The target was a ParB/Sulfiredoxin domain-containing protein, and the sequence used may represent one domain of it.

Target sequence: MATETISVQWKDEPEEHDYPAAADYLELLAGPKIVRAVVDDLRAAPLSYKKAKDILRAARLELLPPENAHVRRDLIKINNGKSLSPILLVRGDFRTGTPLVIADGYHRVCAIHWADENIAIPAKIAALP

Starting binder, an antibody Fv: VH: EVQLVQSGAEVKKPGSSVKVSCKASGGTLRNDYISWVRQAPGQGLEWMGGIDIKYRTANYAQKFQGRVTITADESTSTAYMELSSLRSEDTAVYYCARRSLSAPGVIDSWGQGTLVTVSS VL: NFMLTQPHSVSESPGKTVTISCTRSSGGYFMNMLYWYQQRPGSAPTTVIYRGNNRFSGVPDRFSGSIDSSSNSASLTISGLKTEDEADYYCQSFDIVLVQDVFGGGTKLTVL

The predicted pose of the binder on its target:
């Protein structure tokens, strides 16, 4: 018997503040000129849908527990029918072994995984520069 | 395969404290959540609290808030539960249980249990 | 801040099917934070079902789990009952508001 299908409410677009947040993170990985180009690509990217479990595996990131304050905040939003923002991703590279980067939304991915690991998450994906 | 090995049975006087250990064997506790669950004679399972091993963030059941302290040592892959101000109704078998966070987030092993007897 | 209610006991004959319910006292989703444990006398619990309907390694496929949101309940179903299935069964979920695991009261399964 399949589990109950949970209806997650998604905003049509990331919040405007999500892009500077992604930039702040990406600046740990690249210089400001490259980060600006990647963020511009994210703004222009169409939404695509990826499962939480595939995102974590591709990013080589561990699943944070529902006791984590940020994961729990997102779980409460899901439970109460509040909207979540699409996430921001930078594609990895098969050839170099570079993992997927979650530029924004790691806790949302974890929350969706706890809710239903097969729920597809709307994401904007930029190419690795 | 990871096994959880708990410390041995204890007999305690009312008003004292007990500290039960839970150590991983055949593996390590790294990105895991360890729950502590007790069972009084003839009764069901009662959650006491738990701890995220990596971040050492503990959560407690309201009933035990103030009497229970849960800690962990990642380097030795050991979690601890200390219960203070013991009463006769604290006589129970105390279990630790591991929820693996690597995926799919299941409790995948239980310790063998530690009998704590509180008697005058 | 919810409770999980299970029947105190159920019984059934070998070869038959039994269903053990687990009912959540207040609204909200179980999500896939719903687990079932088996405990035989004198032994530690063992995991049977995790995250709603996933069988733990080594658990026969005659064990299945389900969640029914319309009745705010979950079920453990055991088909083809065997005498070795006689045990106590506990459901467990997670309260995201209180940050606590919540266990049901347990169900004693007798196989006659």
């Amino acid at each position: 018997m399949a589990t109950e299908t949970i209806s997650v409410q998604w905003k049509d677009e990331p919040e405007e503040h999500d892009y500077p947040a992604a930039a702040d993170y990406l600046e740990l990985l690249a210089g400001p000129k490259i980060v600006r180009a990647v963020v511009d690509d994210l703004r222009a990217a169409p939404l695509s849908y990826k499962k939480a479990k595939d995102i974590l595996r591709a990013a080589r990131l561990e699943l944070l527990p529902p006791e984590n304050a940020h994961v729990r905040r997102d779980l409460i939003k899901i439970n109460n029918g509040k909207s979540l923002s699409p996430i921001l991703l930078v594609r990895g590279d098969f050839r170099t072994g570079t993992p997927l980067v979650i530029a924004d939304g790691y806790h949302r991915v974890c929350a969706i995984h706890w809710a239903d690991e097969n729920i597809a998450i709307p994401a904007k994906i930029a190419a690795l520069p | 395969e990871v096994q959880l090995v708990q410390s041995g049975a204890e007999v305690k006087k009312p008003g004292s404290s007990v500290k039960v250990s839970c150590k991983a064997s055949g593996g390590t506790l790294r990105n895991d959540y360890i729950s502590w669950v007790r069972q009084a004679p003839g009764q069901g399972l009662e959650w006491m609290g738990g701890i995220d091993i990596k971040y050492r963030t503990a959560n407690y059941a309201q009933k035990f808030q103030g009497r229970v302290t849960i800690t962990a040592d990642e380097s030795t892959s050991t979690a601890y539960m200390e219960l203070s101000s013991l009463r006769s109704e604290d006589t129970a078998v105390y279990y630790c249980a591991r929820r693996s966070l690597s995926a799919p987030g299941v409790i995948d092993s239980w310790g063998q249990g530690t009998l704590v007897t509180v008697s005058s | 801040n919810f409770m999980l209610t299970q029947p105190h006991s159920v019984s059934e004959s070998p070869g038959k099917t039994v269903t053990i319910s687990c009912t959540r006292s207040s609204g909200g989703y179980f999500m896939n934070m719903l687990y079932w444990y088996q405990q035989r006398p004198g032994s530690a619990p063992t995991t049977v079902i995790y995250r709603g309907n996933n069988r733990f390694s080594g658990v026969p496929d005659r064990f299945s789990g389900s969640i029914d949101s319309s009745s705010n309940s979950a079920s453990l179903t055991i088909s083809g009952l065997k005498t070795e299935d006689e045990a106590d069964y506990y459901c467990q979920s997670f309260d995201i508001v209180l940050v606590q695991d919540v266990f049901g009261g347990g169900t004693k399964l007798t196989v006659l």

The site combined a helical face (R72, L75, I76, I78, N79 and N80), a second helical patch (H113 to A115), the N-terminal segment (A2 to S7) and a loop running from E62 to E67. Binder residues are marked VH or VL throughout, and unmarked residues belong to the target. Numbering is sequential along each chain and follows no antibody scheme. All structures and effects came from computation, and none was measured by experiment.

Each design was compared with the baseline, the best design up to that point, beginning with the starting Fv.

## Design 1: VH D52N and V106P

Put simply, VH D52N with VH V106P made the binder stick less tightly in the prediction, so the baseline stood. VH residue 52, in CDR-H2, only grazed P65 with or without its charge, and VH residue 106, in CDR-H3, had no stable contact in either form. Direct contacts did not explain the loss. The binder shifted on the target, possibly because proline restricted the loop backbone.

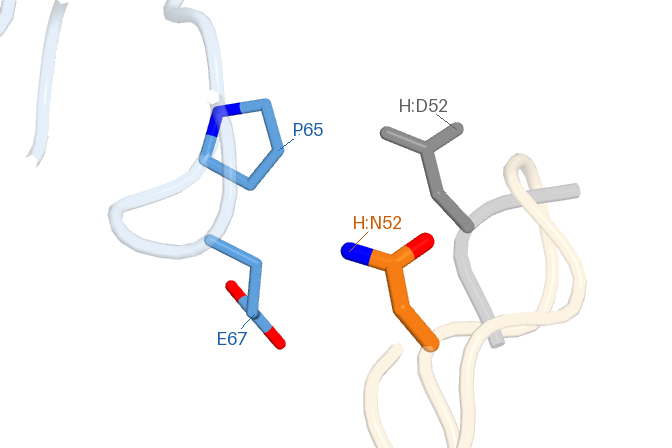
VH D52N is shown with target P65 and E67, with the old side chain gray, the new one orange and target residues blue. In every panel, a dashed line is a polar contact in that particular model; the text goes by what most predictions agree on, which may be fewer bonds.

## Design 2: VH G105V and VL I96E

Adding VH G105V and VL I96E was predicted to leave binding about the same, and neither was kept. In CDR-H3, VH V105 rested against W114, which glycine had only brushed. In CDR-L3, VL E96 still packed against L75 and I76 and now hydrogen-bonded to N79, but the backbone hydrogen bond to R72 was lost. The VH K54 salt bridge to E62 and the VH L101 contact with W114 also went, so gains and losses may have cancelled.

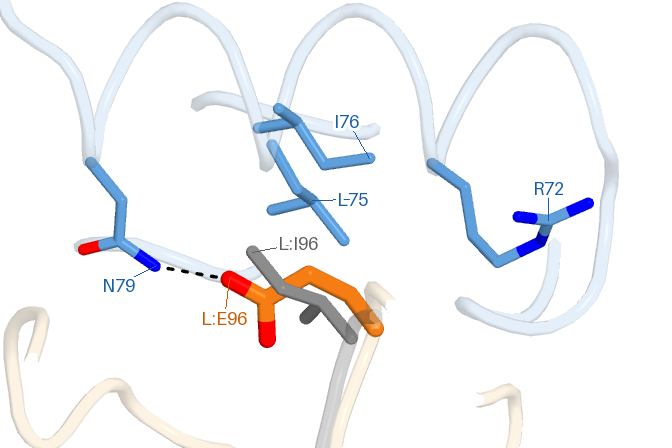
VL I96E is shown with target R72, L75, I76 and N79.

## Design 3: VH A103G and VL V97E

Basically, VH A103G and VL V97E pushed predicted binding upward, and both entered the baseline. VL V97 had scarcely reached R72, whereas VL E97 hydrogen-bonded to it through its backbone and lay against I76. VH G103 brought CDR-H3 into light contact with L63 and W114. Elsewhere, VL Y29 gained a hydrogen bond to the S7 backbone, while VL I96 stopped packing against N79. Glutamate's length and charge may have suited a helix bearing I76 and R72, although either edit could have produced the gain.

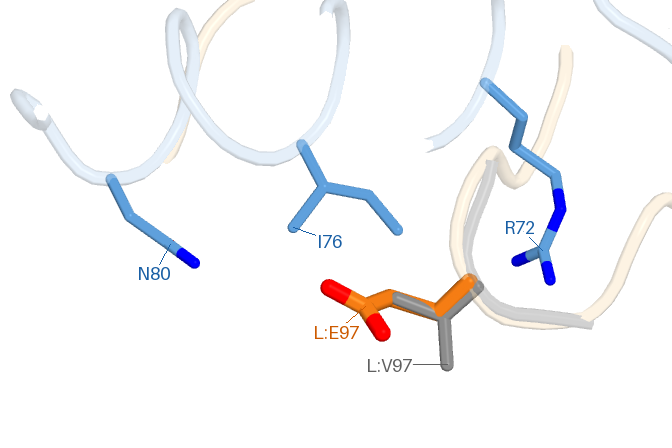
VL V97E is shown with target R72, I76 and N80.

## Design 4: VH S102V and VL G28L

VH S102V and VL G28L, applied to this baseline, yielded a binder of roughly equal predicted strength and were set aside. VH V102 only skimmed E62, as VL L28 did I6, I78 and N79. The binder moved and CDR-L1 traded contacts: VL Y29 lost its packing with I6 and its hydrogen bonds to S7 and N79, while VL F30 settled against I6 and L75. This new packing, with a backbone hydrogen bond from VH G103 to E62, may have made up the difference.

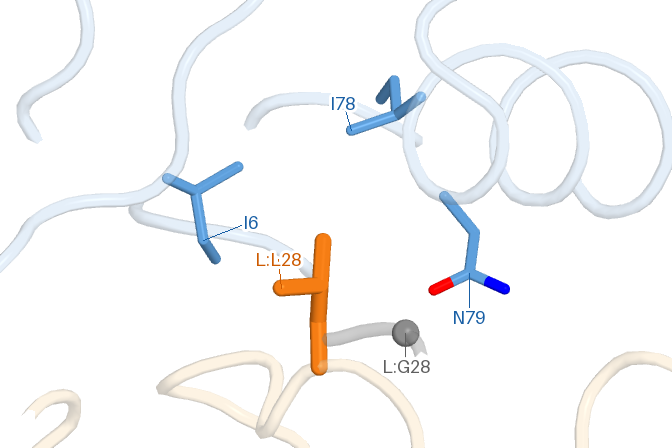
VL G28L is shown with target I6, I78 and N79.

## Design 5: VH N59L and L101I

With VH N59L and VH L101I, the binder was predicted to stick much as before, and the baseline was unchanged. VH L59 turned a glancing CDR-H2 contact with E67 into packing, VH I101 covered P65 as leucine had, and VH S102 came to rest on E62. These extra contacts with the acidic loop apparently added little.

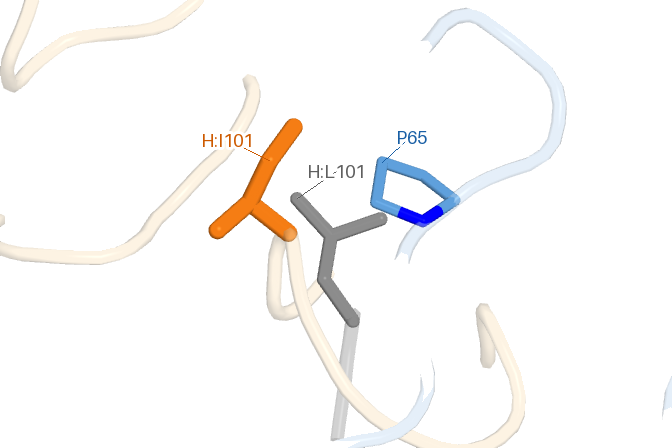
VH L101I is shown with target P65.

## Design 6: VL V99N and D101Y

Adding VL V99N and VL D101Y made computed binding tighter, and both CDR-L3 edits were carried forward. VL D101 had made no lasting contact and, in the starting design, had sat near the like charge of E67. VL Y101 both packed against E67 and hydrogen-bonded to it. VL N99 kept valine's contact with R72 but left E67, while VL F94 gained packing with R72 and VL I96 regained it with N79. A neutral ring with a hydroxyl donor plausibly suited E67 better than a carboxylate did, though the edits were not tested separately.

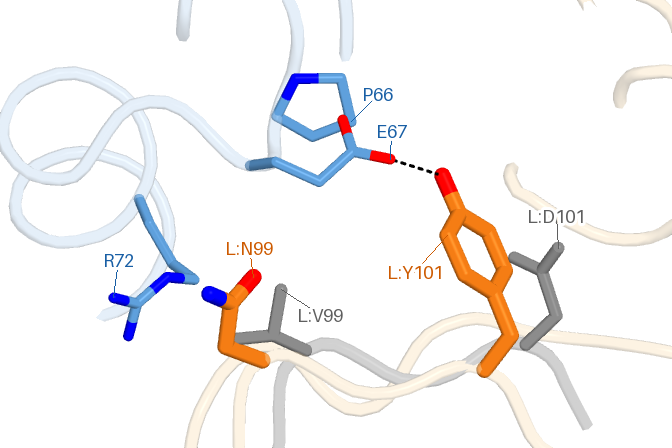
VL V99N and VL D101Y are shown with target P66, E67 and R72.

## Design 7: VL Y29F and I96W

VL Y29F and VL I96W pushed predicted binding sharply downward and were rejected. VL Y29 had packed against E4 and I6 and hydrogen-bonded to S7 and N79. Phenylalanine, lacking only the hydroxyl, held none of these contacts. VL W96 kept isoleucine's contacts and added packing with R72, but the binder shifted, and VL F30 and VL M31 lost their backbone hydrogen bonds to E4. The missing hydroxyl, the bulky indole or both may have displaced CDR-L1.

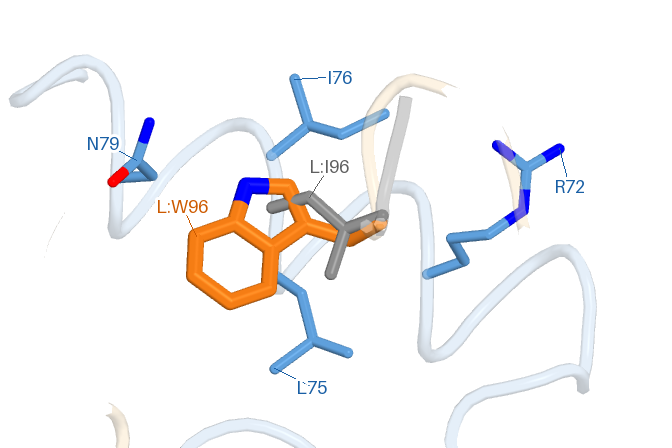
VL I96W is shown with target R72, L75, I76 and N79.

## Design 8: VL F94N and N99W

Applied to the baseline, VL F94N and VL N99W yielded a looser binder in the model and were dropped. VL F94 had spanned P66, E67 and R72, whereas the smaller, polar VL N94 made no stable contact. VL W99 reached those same three residues, but VL Y101 lost its packing with E67, VL I96 its packing with N79, and VL N32 a hydrogen bond to E4. An aromatic ring presented from another position seemed a poor substitute.

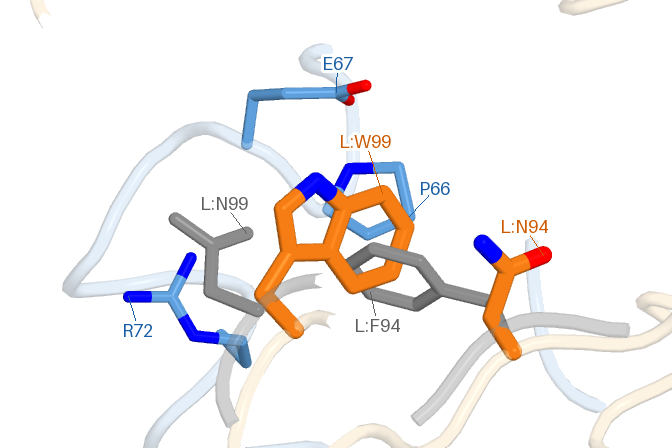
VL N99W and VL F94N are shown with target P66, E67 and R72.

## Design 9: VL E97F and N99Y

Put simply, VL E97F and VL N99Y were predicted to make the binder stick far less tightly, so neither was retained. Locally, both rings added contacts. VL F97 reached beyond I76 to N79 and N80 and formed a backbone hydrogen bond to R72, while VL Y99 met E67 as well as R72. However, the binder moved, losing the hydrogen bonds of VL Y29 to S7 and VL F30 to E4, along with the packing of VH Y33 against E67. Accommodating the rings may have cost more than they supplied.

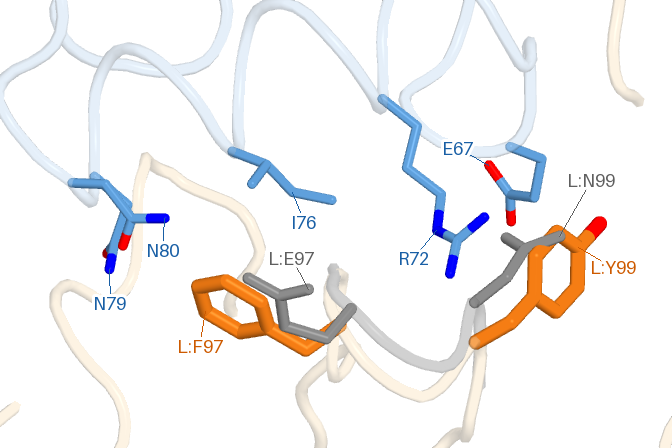
VL E97F and VL N99Y are shown with target E67, R72, I76, N79 and N80.

## Design 10: VH L101I and VL N32S

Adding VH L101I and VL N32S was expected to weaken binding, and the baseline stayed. VL N32 had packed against E4 and hydrogen-bonded to E4 and A115. The shorter VL S32 bonded to the W114 and A115 backbones but let go of E4, as did VL Y29 and VL F30. VH I101 left P65 and only brushed L63. Because VH L101I had been tolerated in design 5, serine was the likelier cause, although the baseline had since changed.

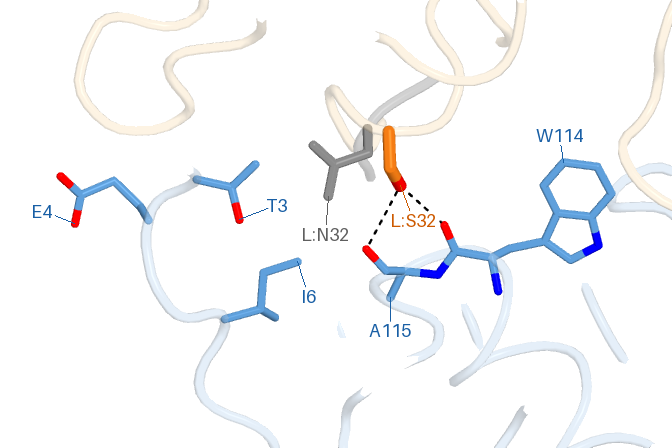
VL N32S is shown with target T3, E4, I6, W114 and A115.

## Design 11: VH L101W and VL M31Y

Basically, VH L101W and VL M31Y pushed modelled binding downward, and both were discarded. VH W101 lay on P65 just as leucine had. VL Y31 preserved methionine's contacts with E4, L75, I78, N79 and A115, adding packing with I6 and hydrogen bonds to N79. However, VL Y29 lost its bonds to S7 and N79, and VL N32 its backbone bond to E4. The rigid ring may have fitted only at the expense of its neighbours.

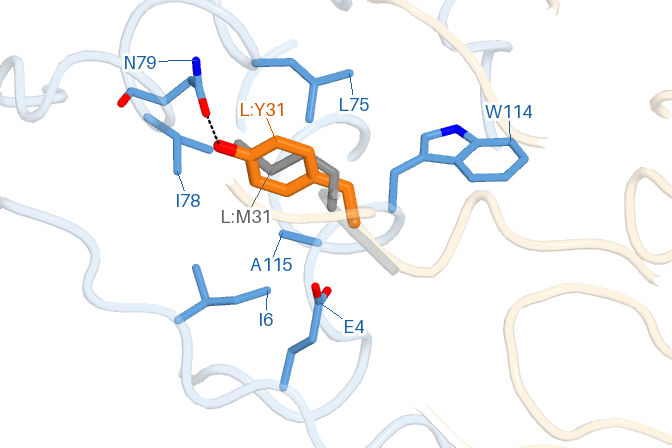
VL M31Y is shown with target E4, I6, L75, I78, N79, W114 and A115.

## Design 12: VL N32G and N99V

VL N32G and VL N99V yielded a binder predicted to be looser than the baseline and were not kept. VL G32 retained the backbone hydrogen bond to E4, but had no side chain to bridge the E4 and A115 backbones. Restoring VL V99 recovered its contact with E67, while the packing that VL F94 and VL I96 had gained in design 6 disappeared. Either edit could have contributed.

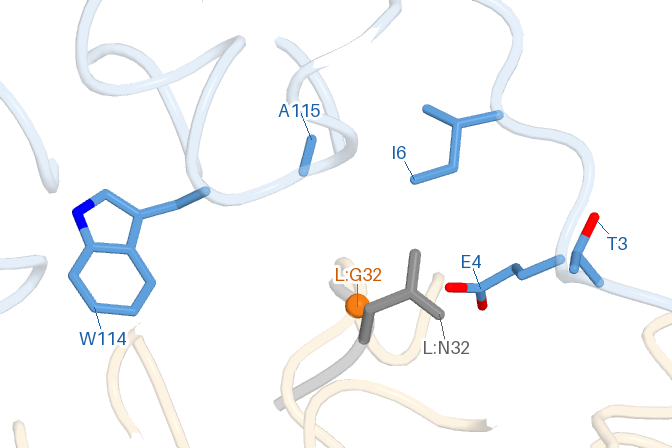
VL N32G is shown with target T3, E4, I6, W114 and A115.

## Design 13: VL M31P and N99V

VL M31P with VL N99V made the binder stick much less tightly in the prediction, and the baseline again stood. VL P31 packed only against I6, giving up L75, I78, N79, A115 and the backbone hydrogen bond to E4. VL F30 took over some of that packing, but VL Y29 lost E4, I6 and S7. VL V99 contacted E67 and R72 as in design 12, so the larger loss pointed toward proline, which has neither methionine's reach nor a backbone NH to donate.

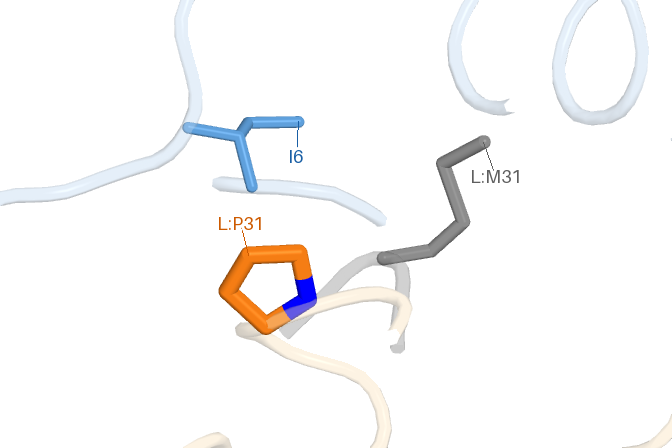
VL M31P is shown with target I6, with the old binder laid onto the new pose.

## Design 14: VH N31G and P104D

Adding VH N31G and VH P104D made predicted binding essentially no different, and neither was adopted. VH G31 gave up a faint CDR-H1 contact with E62, and VH D104 gained a faint CDR-H3 contact with W114. Both positions appeared peripheral to the interface.

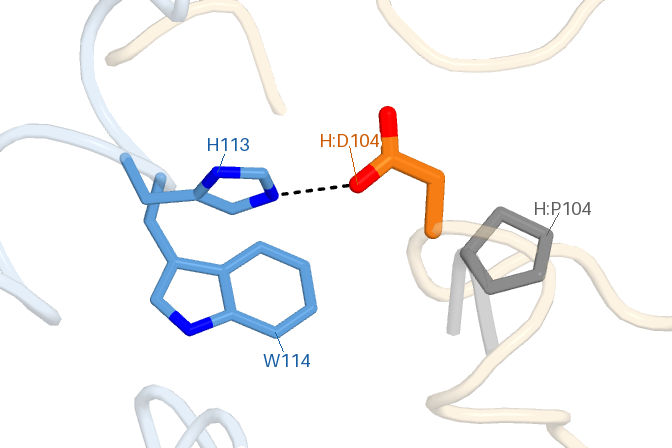
VH P104D is shown with target H113 and W114.

## The final design and the target's preferences

Design 6 was the best overall, carrying VH A103G, VL V97E, VL V99N and VL D101Y. It was predicted to bind far better than the starting Fv, and its interface was modelled with confidence.

Final sequence: VH: EVQLVQSGAEVKKPGSSVKVSCKASGGTLRNDYISWVRQAPGQGLEWMGGIDIKYRTANYAQKFQGRVTITADESTSTAYMELSSLRSEDTAVYYCARRSLSGPGVIDSWGQGTLVTVSS VL: NFMLTQPHSVSESPGKTVTISCTRSSGGYFMNMLYWYQQRPGSAPTTVIYRGNNRFSGVPDRFSGSIDSSSNSASLTISGLKTEDEADYYCQSFDIELNQYVFGGGTKLTVL

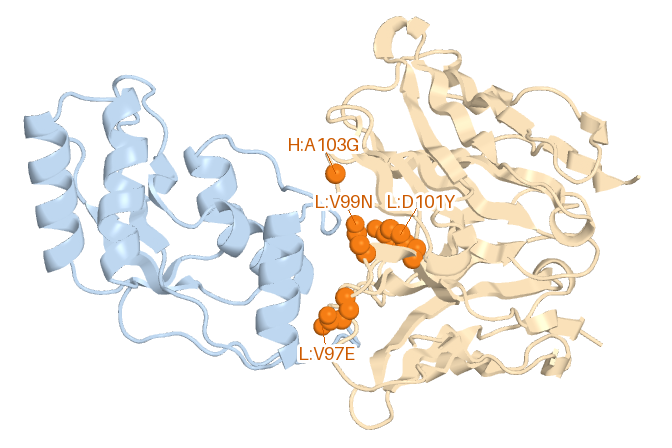
The final complex is shown with the target pale blue, the binder pale orange and the side chains that differ from the start as orange spheres.

The predictions favored an interface carried mainly by VL, although paired edits left the value of each residue an inference. In CDR-L1, they favored a tyrosine at VL 29 to reach S7, a flexible hydrophobic methionine at VL 31 against L75 and I78, and an asparagine at VL 32 to bridge E4 and A115. Designs 7 to 13 each lost at least one hydrogen bond between this loop and E4, and each was predicted to bind more weakly.

In CDR-L3, they favored an aromatic ring at VL 94 across P66, E67 and R72, isoleucine and glutamate at VL 96 and 97 against the helix, a small polar residue at VL 99, and tyrosine in place of an acid at VL 101 beside E67. VL M33 and VL R51 covered W114, while VH Y33, VH R99 and VH L101 held E67 and P65 through packing and a salt bridge.

The predictions argued against proline or tyrosine at VL 31, shorter side chains at VL 32 or 94, and aromatic bulk at VL 96, 97 or 99. Larger residues often gained contacts of their own while others disappeared, so the favored binder complemented E67 and the helix while leaving CDR-L1 seated on the target's N-terminal segment.